# Reading a nanobody interface on elongation factor Tu

The target comes from elongation factor Tu of Variovorax sp., the protein that delivers aminoacyl-tRNA to the ribosome. Its site consists mainly of strands, bordered by loops and a short helical stretch.

Target sequence: MLTTLTTDTVVPDIVVELRLLPTSRGGRMSPIRRGEYRAVFGVEGQYFSCRLFVSMPDGMAPGEVAHFGVQFLVPQVALPFFGVGTRFTLWDHRTIGRGVVLGVPGR

Starting nanobody: DVQLVESGGGSVQAGGSLRLSCAASGKSLSDYAMGWFRQAPGKEREGVAAGSSLVGRTYYADSVKGRFTVSLDNAENTVYLQMNSLKPEDTALYYCAAGGVFSGREPIEEYYAYWGQGTQVTVSS

The two are predicted to dock like this:
């Protein structure tokens, strides 16, 4: 069933493609649950807190790829580190995924 | 926005202990990288401790390592700095700060967007 989302008037700070590592490659043991996900993106040893929304009913499973609008907790500090094409890691005490910035719509 | 209020400062004899509190309103502190900075008279402000529960790591400056401990009380939305074995050189105005970046190294002021007004700690010999 396609989940109908209420249109959010807030423009995301960046748009990304995110790939979760498979469990066999050190990824999560279970899906990221549907809903708001408090994420940490790593770039060159620095860790940037952000949020994204998992709209898939079954969550986002290890090994899956998806696109997200992302809002940083402190975008004025984070945005200089995230340009189109920037590669980053998804962190939860270790790398559990990787991604790339597809767009910076608020520019 | 996040508003931060420090408390718990005061005067103690060398070797004593104090616990500083940093209470937040508006947003949950567990989402932020939290830092403690201090500024002694005539000196530049320096980062002494930092932590991020989302990253799962903490940092302490060498001058305070083993004596200071950062902790977070999610229920009270309050970060603490436990300061033990205090020395006169720990005398300073102590600031709590919140940011969206954790580096695992000395806290960089530019990474912290929200700041408290500070609480004075005075350690007499």
């Amino acid at each position: 069933m396609l989940t109908t989302l209420t249109t959010d008037t807030v423009v995301p700070d960046i748009v990304v493609e995110l790939r979760l590592l498979p469990t066999s490659r050190g990824g999560r043991m279970s899906p990221i649950r549907r809903g708001e996900y408090r994420a940490v993106f790593g770039v060159e040893g620095q860790y940037f807190s952000c949020r994204l929304f998992v709209s898939m009913p079954d969550g986002m499973a290890p090994g899956e790829v998806a696109h997200f609008g992302v809002q940083f907790l402190v975008p004025q500090v984070a945005l200089p580190f995230f340009g189109v094409g920037t590669r980053f890691t998804l962190w939860d005490h270790r790398t559990i995924g990787r991604g790339v910035v597809l767009g910076v719509p608020g520019r | 926005d996040v508003q931060l209020v420090e408390s718990g400062g005061g005067s103690v004899q060398a070797g004593g202990s104090l616990r500083l509190s940093c209470a937040a309103s508006g947003k949950s502190l567990s989402d932020y990288a939290m830092g403690w900075f201090r500024q002694a008279p005539g000196k530049e402000r320096e980062g002494v401790a930092a932590g991020s529960s989302l990253v799962g790591r903490t940092y302490y400056a060498d001058s305070v390592k083993g004596r200071f401990t950062v902790s977070l009380d999610n229920a009270e939305n309050t970060v603490y700095l436990q300061m033990n074995s205090l020395k006169p050189e720990d005398t300073a105005l102590y600031y709590c700060a919140a940011g969206g970046v954790f580096s695992g190294r000395e806290p960089i002021e530019e990474y912290y967007a929200y700041w408290g007004q500070g609480t004075q700690v005075t350690v007499s010999s």

Numbering runs sequentially along each chain, with no antibody scheme, and all mutations are in the nanobody. Every structure and effect on binding described here comes from computation rather than experiment. Each variant is compared with the template, the best design so far.

## 1. G99→P and Y111→F

Q: In CDR3, G99 grazes target V74, while Y111 hydrogen-bonds to target Q46 and lies against Q46, V77 and F81. What do G99→P and Y111→F do?

A: The predicted effect is negative, and no reliable complex emerges. Proline may restrict the loop, and phenylalanine lacks the hydroxyl, but their effects cannot be separated.

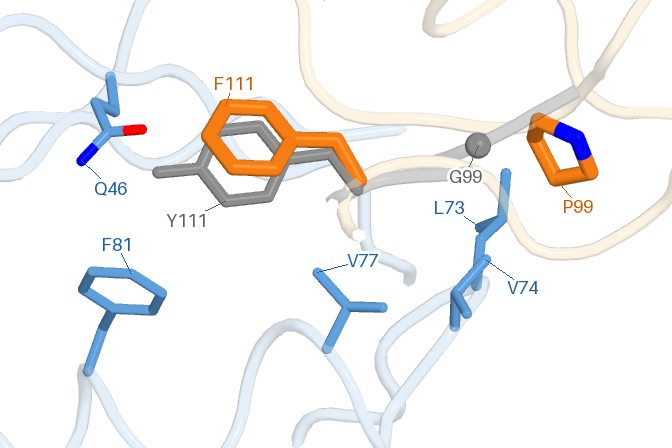
G99→P and Y111→F on the template's pose near target Q46, V74, V77 and F81, with old side chains gray, new ones orange and target residues blue. Dashes in these pictures mark polar contacts in a single prediction; the description keeps to bonds found in a majority of the models.

## 2. V55→I, G99→Y and F102→W

Q: V55 in CDR2 touches target Y47 and W91, G99 skims target V74, and F102 in CDR3 pairs backbones with target Y47. How do V55→I, G99→Y and F102→W fare?

A: Predicted affinity is lower, with the pose uncertain. All three add bulk, so crowding is plausible.

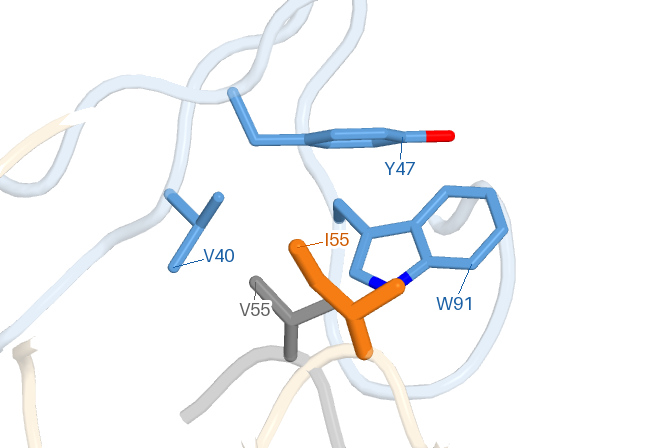
V55→I beside target V40, Y47 and W91.

## 3. R57→K and Y111→Q

Q: R57 in CDR2 rests on target W91, and Y111 contacts target Q46, V77 and F81. What follows from R57→K with Y111→Q?

A: The predicted effect is about neutral, and the template stays. K57 only brushes target Y47 and W91, while Q111 keeps a hydrogen bond to Q46 without the ring's packing. That packing seems dispensable here.

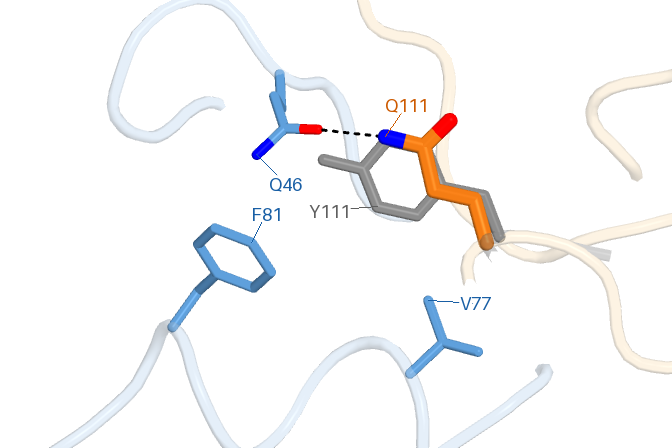
Y111→Q near target Q46, V77 and F81.

## 4. Y32→V and G100→S

Q: Y32 in CDR1 leans on target L73, and G100 in CDR3 makes a backbone hydrogen bond with target S49. What happens with Y32→V and G100→S?

A: Predicted affinity drops, and the binder cannot be placed reliably. Valine may be too short to reach L73, though serine could also contribute.

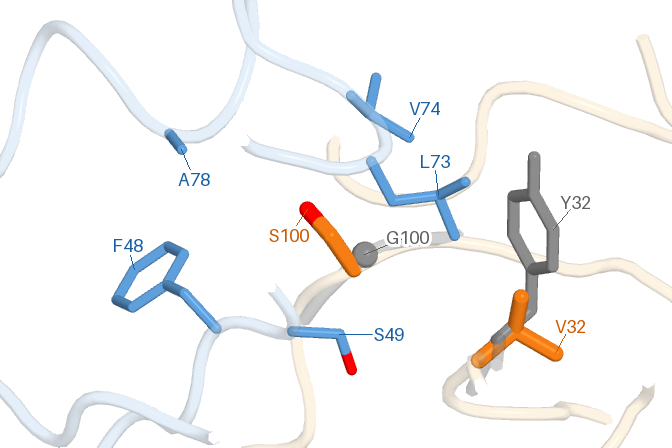
Y32→V and G100→S near target F48, S49, L73 and V74.

## 5. F102→W

Q: F102 pairs its backbone with that of target Y47. What does F102→W do alone?

A: The predicted effect is negative, with no trustworthy pose. The larger indole probably fits poorly where the two backbones meet, which could also account for variant 2.

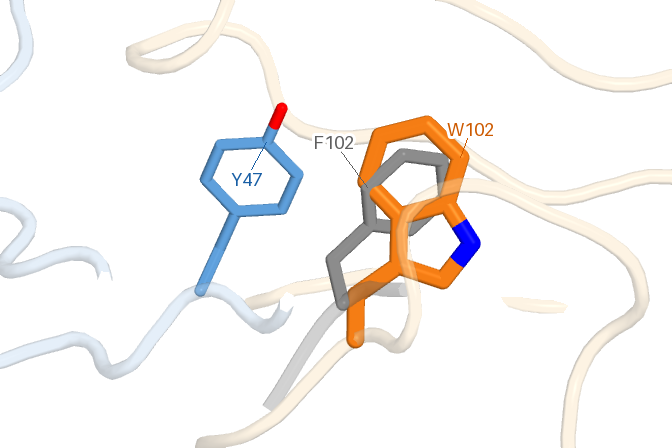
F102→W beside target Y47.

## 6. G100→H

Q: G100 holds target S49 through its backbone. How does G100→H change things?

A: Predicted affinity is higher, and this becomes the template. H100 keeps the pairing, adds hydrogen bonding with S49 and reaches target L73 and V74. Binder L54 gains a backbone bond with target H93, while binder Y32 leaves L73 and V55 loses its bond to target W91. The new contacts apparently outweigh the losses.

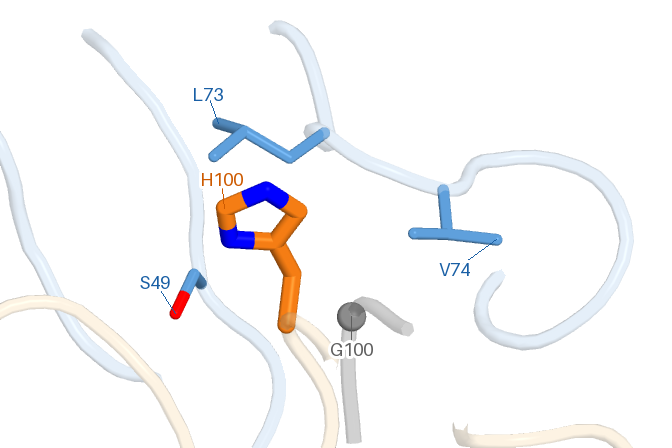
G100→H with target S49, L73 and V74.

## 7. S103→N, G104→Q and E110→A

Q: In CDR3, S103 hydrogen-bonds to target Q46, G104 pairs backbones with target G45, and E110 grazes target V77. What comes of S103→N, G104→Q and E110→A?

A: The predicted effect is strongly negative, leaving no credible complex. Larger residues at 103 and 104 may disturb the loop's close approach, although no mutation is tested alone.

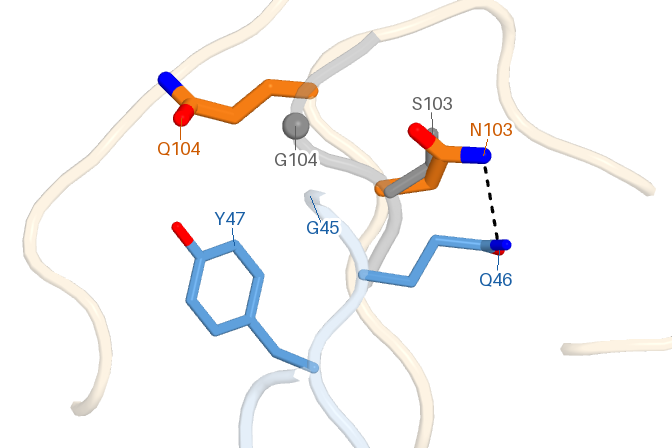
S103→N and G104→Q near target G45, Q46 and Y47.

## 8. D31→Y and L54→Y

Q: D31 in CDR1 now only brushes target R38. L54 touches target V40 and shares a backbone bond with target H93. How do D31→Y and L54→Y fare?

A: Predicted affinity is much lower, and the pose is unresolved. Either new ring might crowd the interface.

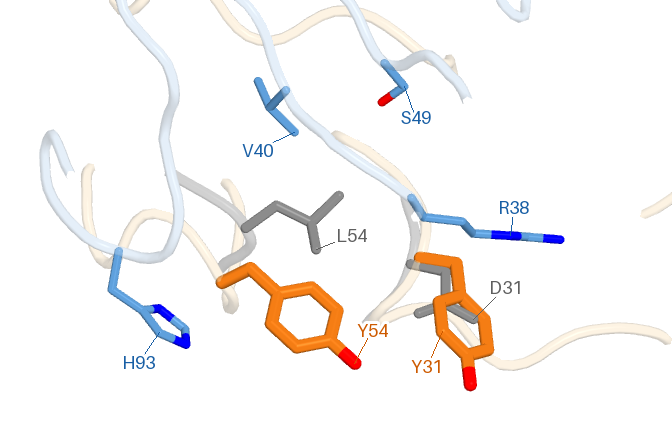
D31→Y and L54→Y on the template's pose near target R38, V40, S49 and H93.

## 9. S53→Y, H100→G and F102→H

Q: S53 in CDR2 hydrogen-bonds with target H93, H100 contacts target S49, L73 and V74, and F102 lies along target Y47. What do S53→Y, H100→G and F102→H produce?

A: The predicted effect is strongly positive, giving a new template. H102 preserves the backbone bond and packing with Y47, but Y53 has no stable partner and G100 makes only light contact. Binder Y32 regains target L73 and adds V74, V101 trades target V77 for Q46, and L54 and Y111 lose hydrogen bonds. These contacts do not explain so large a gain.

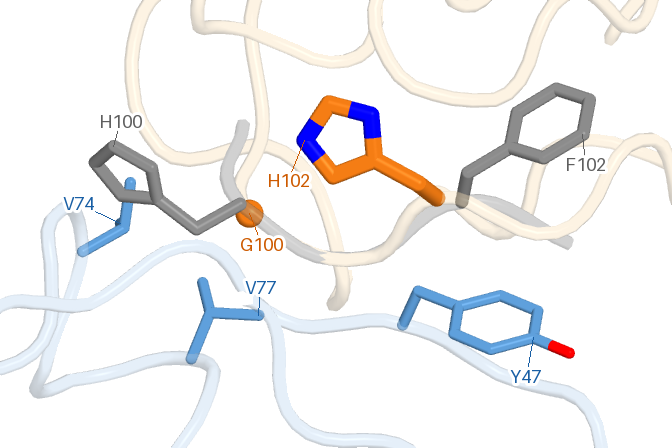
H100→G and F102→H near target Y47, V74 and V77, with the old binder laid onto the new pose.

## 10. D31→Y and L54→Y

Q: In this template, D31 forms a salt bridge with target R38, and L54 sits against target V40. What do D31→Y and L54→Y do here?

A: Predicted affinity again falls sharply, with no dependable pose. Either the missing charge or the added bulk could be responsible.

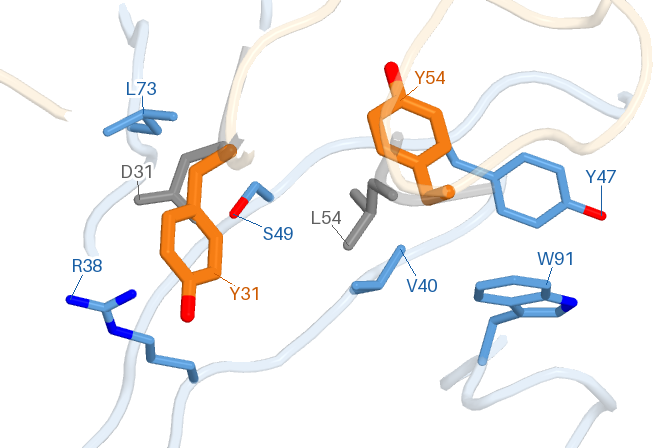
D31→Y and L54→Y on the template's pose near target R38, V40, Y47 and W91.

## 11. G100→P, V101→P and Y111→L

Q: G100 skims target Y47, F48, V74 and V77, V101 contacts target Q46 and F48, and Y111 touches target F81. What about G100→P, V101→P and Y111→L?

A: The predicted effect is strongly negative, and placement is unreliable. Prolines lack a backbone NH and stiffen the chain, which probably suits a loop running along a target strand poorly. L111 may contribute too.

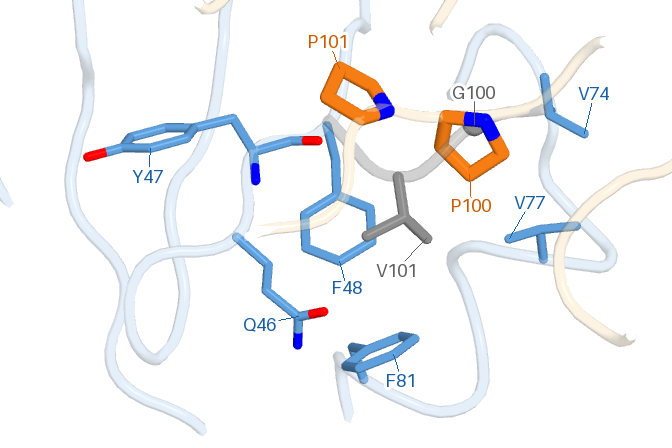
G100→P and V101→P on the template's pose near target Q46, Y47, F48 and V77.

## 12. L54→Y

Q: L54 lies against target V40. What does L54→Y do by itself?

A: Predicted affinity is far lower, with no convincing complex. Tyrosine is probably too large for this spot, and this mutation alone could explain variants 8 and 10.

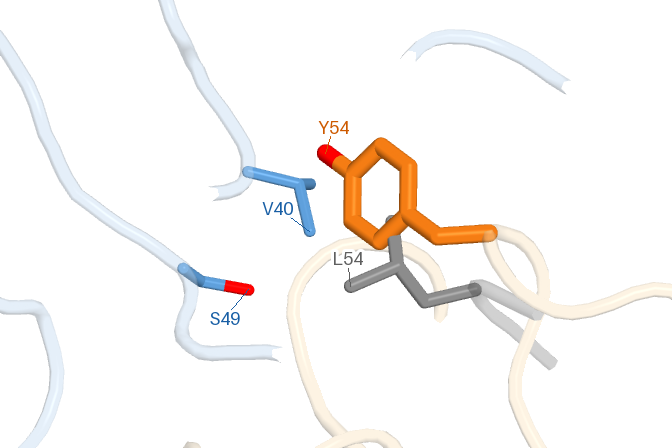
L54→Y near target V40 and S49.

## 13. V55→I, E110→D and Y112→K

Q: V55 rests against target Y47 and W91, while E110 and Y112 in CDR3 graze target V77. How do V55→I, E110→D and Y112→K fare?

A: The predicted effect is strongly negative, and the pose is uncertain. Isoleucine may crowd the target's rings, or the other mutations may unsettle CDR3.

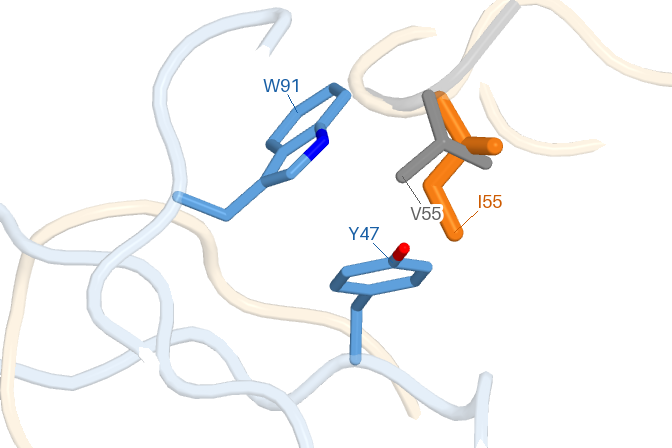
V55→I on the template's pose beside target Y47 and W91.

## 14. D31→Y and P107→A

Q: D31 has its salt bridge to target R38, and P107 in CDR3 has no lasting target contact. What follows from D31→Y with P107→A?

A: Predicted affinity rises, and the template takes both mutations. Y31 lies against target R38, S49 and C50, hydrogen-bonding with S49 and the C50 backbone, while A107 still has no steady partner. The pose shifts: binder Y53 and L54 meet target H93 and R57 bonds to the target G45 backbone, as contacts with target V74, W91 and Q46 are lost. Tyrosine's broader footprint may outweigh the salt bridge, but alanine could also help by relaxing the loop.

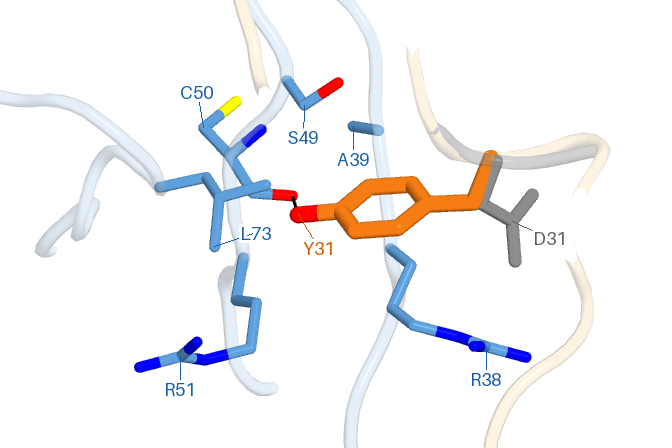
D31→Y near target R38, A39, S49 and C50, with the old binder laid onto the new pose.

## 15. Y53→E and L54→T

Q: Y53 and L54 both touch target H93, and L54 also pairs backbones with it. What do Y53→E and L54→T bring?

A: The predicted effect is positive, and this variant becomes the template. E53 lies against H93 and hydrogen-bonds to it. T54 keeps the backbone pairing and adds bonds with target W91 and the H93 backbone. Polar side chains seem to suit this edge, though the credit cannot be divided.

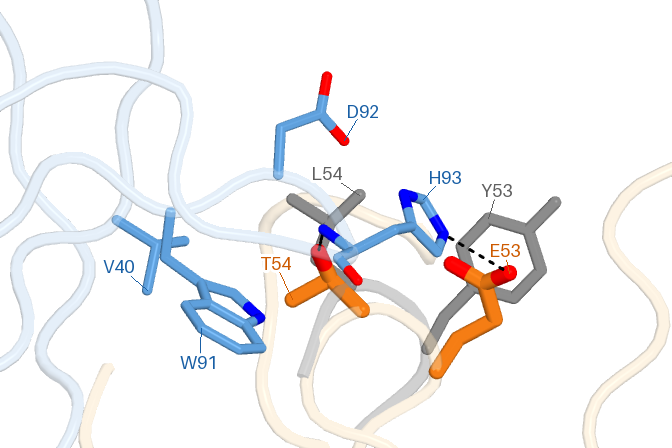
Y53→E and L54→T near target V40, W91, D92 and H93.

## 16. H102→L and Y111→F

Q: H102 touches target V40 and Y47, pairs backbones with Y47 and hydrogen-bonds to target S49. Y111 rests on target V77. What do H102→L and Y111→F do?

A: Predicted affinity is much lower. F111 retains V77 and L102 retains Y47, but position 102 loses V40 and the S49 bond. Binder E53 and T54 loosen their hold around target H93, and binder K27 approaches the like-charged target R38. Losing histidine's polar ring is the likelier cause, though it is not isolated.

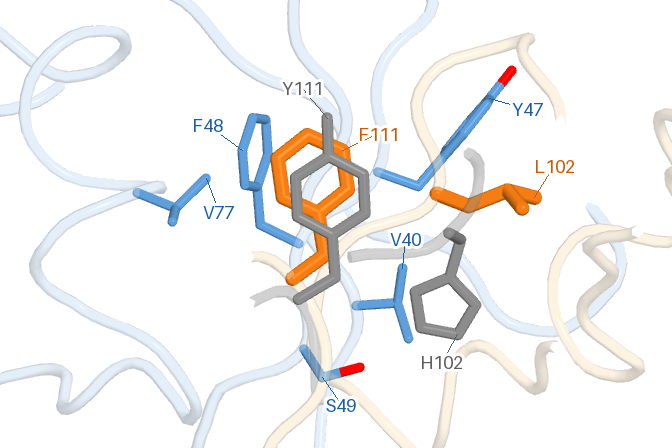
H102→L and Y111→F near target V40, Y47, S49 and V77.

## 17. Y31→L, Y32→H and T54→V

Q: Y31 spans target R38, A39, S49 and C50, Y32 touches target L73, and T54 bonds with target W91 and H93. How do Y31→L, Y32→H and T54→V fare?

A: The predicted effect is negative. L31 keeps R38 and the S49 bond but loses A39 and C50, and H32 only grazes L73 and its surroundings. V54 keeps its backbone bonds and touches target D92 and H93, but lacks threonine's hydroxyl bond. Several small losses probably add up.

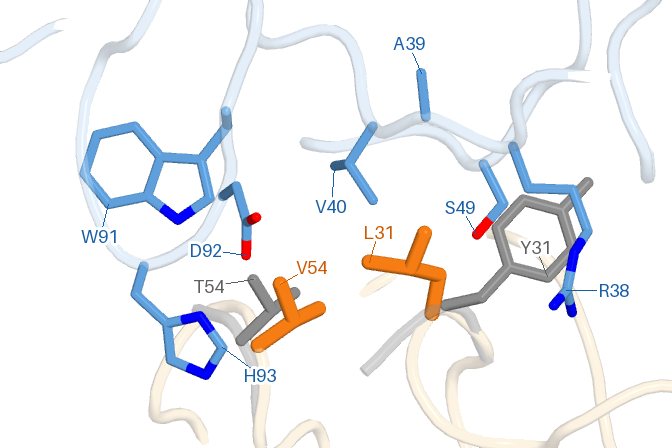
Y31→L and T54→V near target R38, A39, S49, W91 and H93.

## The best design

Variant 15 is the best overall, with a confidently modelled interface and much higher predicted affinity than the start. It carries D31→Y, S53→E, L54→T, F102→H and P107→A.

Final sequence: DVQLVESGGGSVQAGGSLRLSCAASGKSLSYYAMGWFRQAPGKEREGVAAGSETVGRTYYADSVKGRFTVSLDNAENTVYLQMNSLKPEDTALYYCAAGGVHSGREAIEEYYAYWGQGTQVTVSS

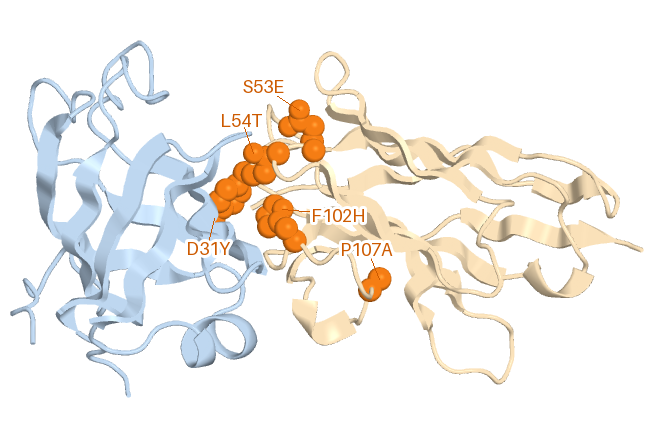
The final complex, with the target pale blue, the binder pale orange and side chains that differ from the start as orange spheres.

## What this target wants

The predictions favor a CDR3 that runs along the target's Y47–S49 strand, with backbone bonds from binder positions 100 and 102 and V101 against target F48 and V77. Position 100 can take glycine or histidine, depending on context. At 102 they favor histidine, a compact ring that both packs and hydrogen-bonds.

In CDR1, they favor tyrosine at 31, covering target R38, A39, S49 and C50, and tyrosine at 32, against target L73. In CDR2, they favor polar E53 and small, hydroxyl-bearing T54 at target H93, with V55 and R57 against target Y47. Binder Y111, A113 and Y114 cover target V77 and L73, though the ring at 111 seems less essential.

The clearest things to avoid, each modelled alone, are tyrosine at 54 and tryptophan at 102. Evidence from combined mutations also argues, less firmly, against prolines at 99–101, larger residues at 55, 103 and 104, and leucine at 102.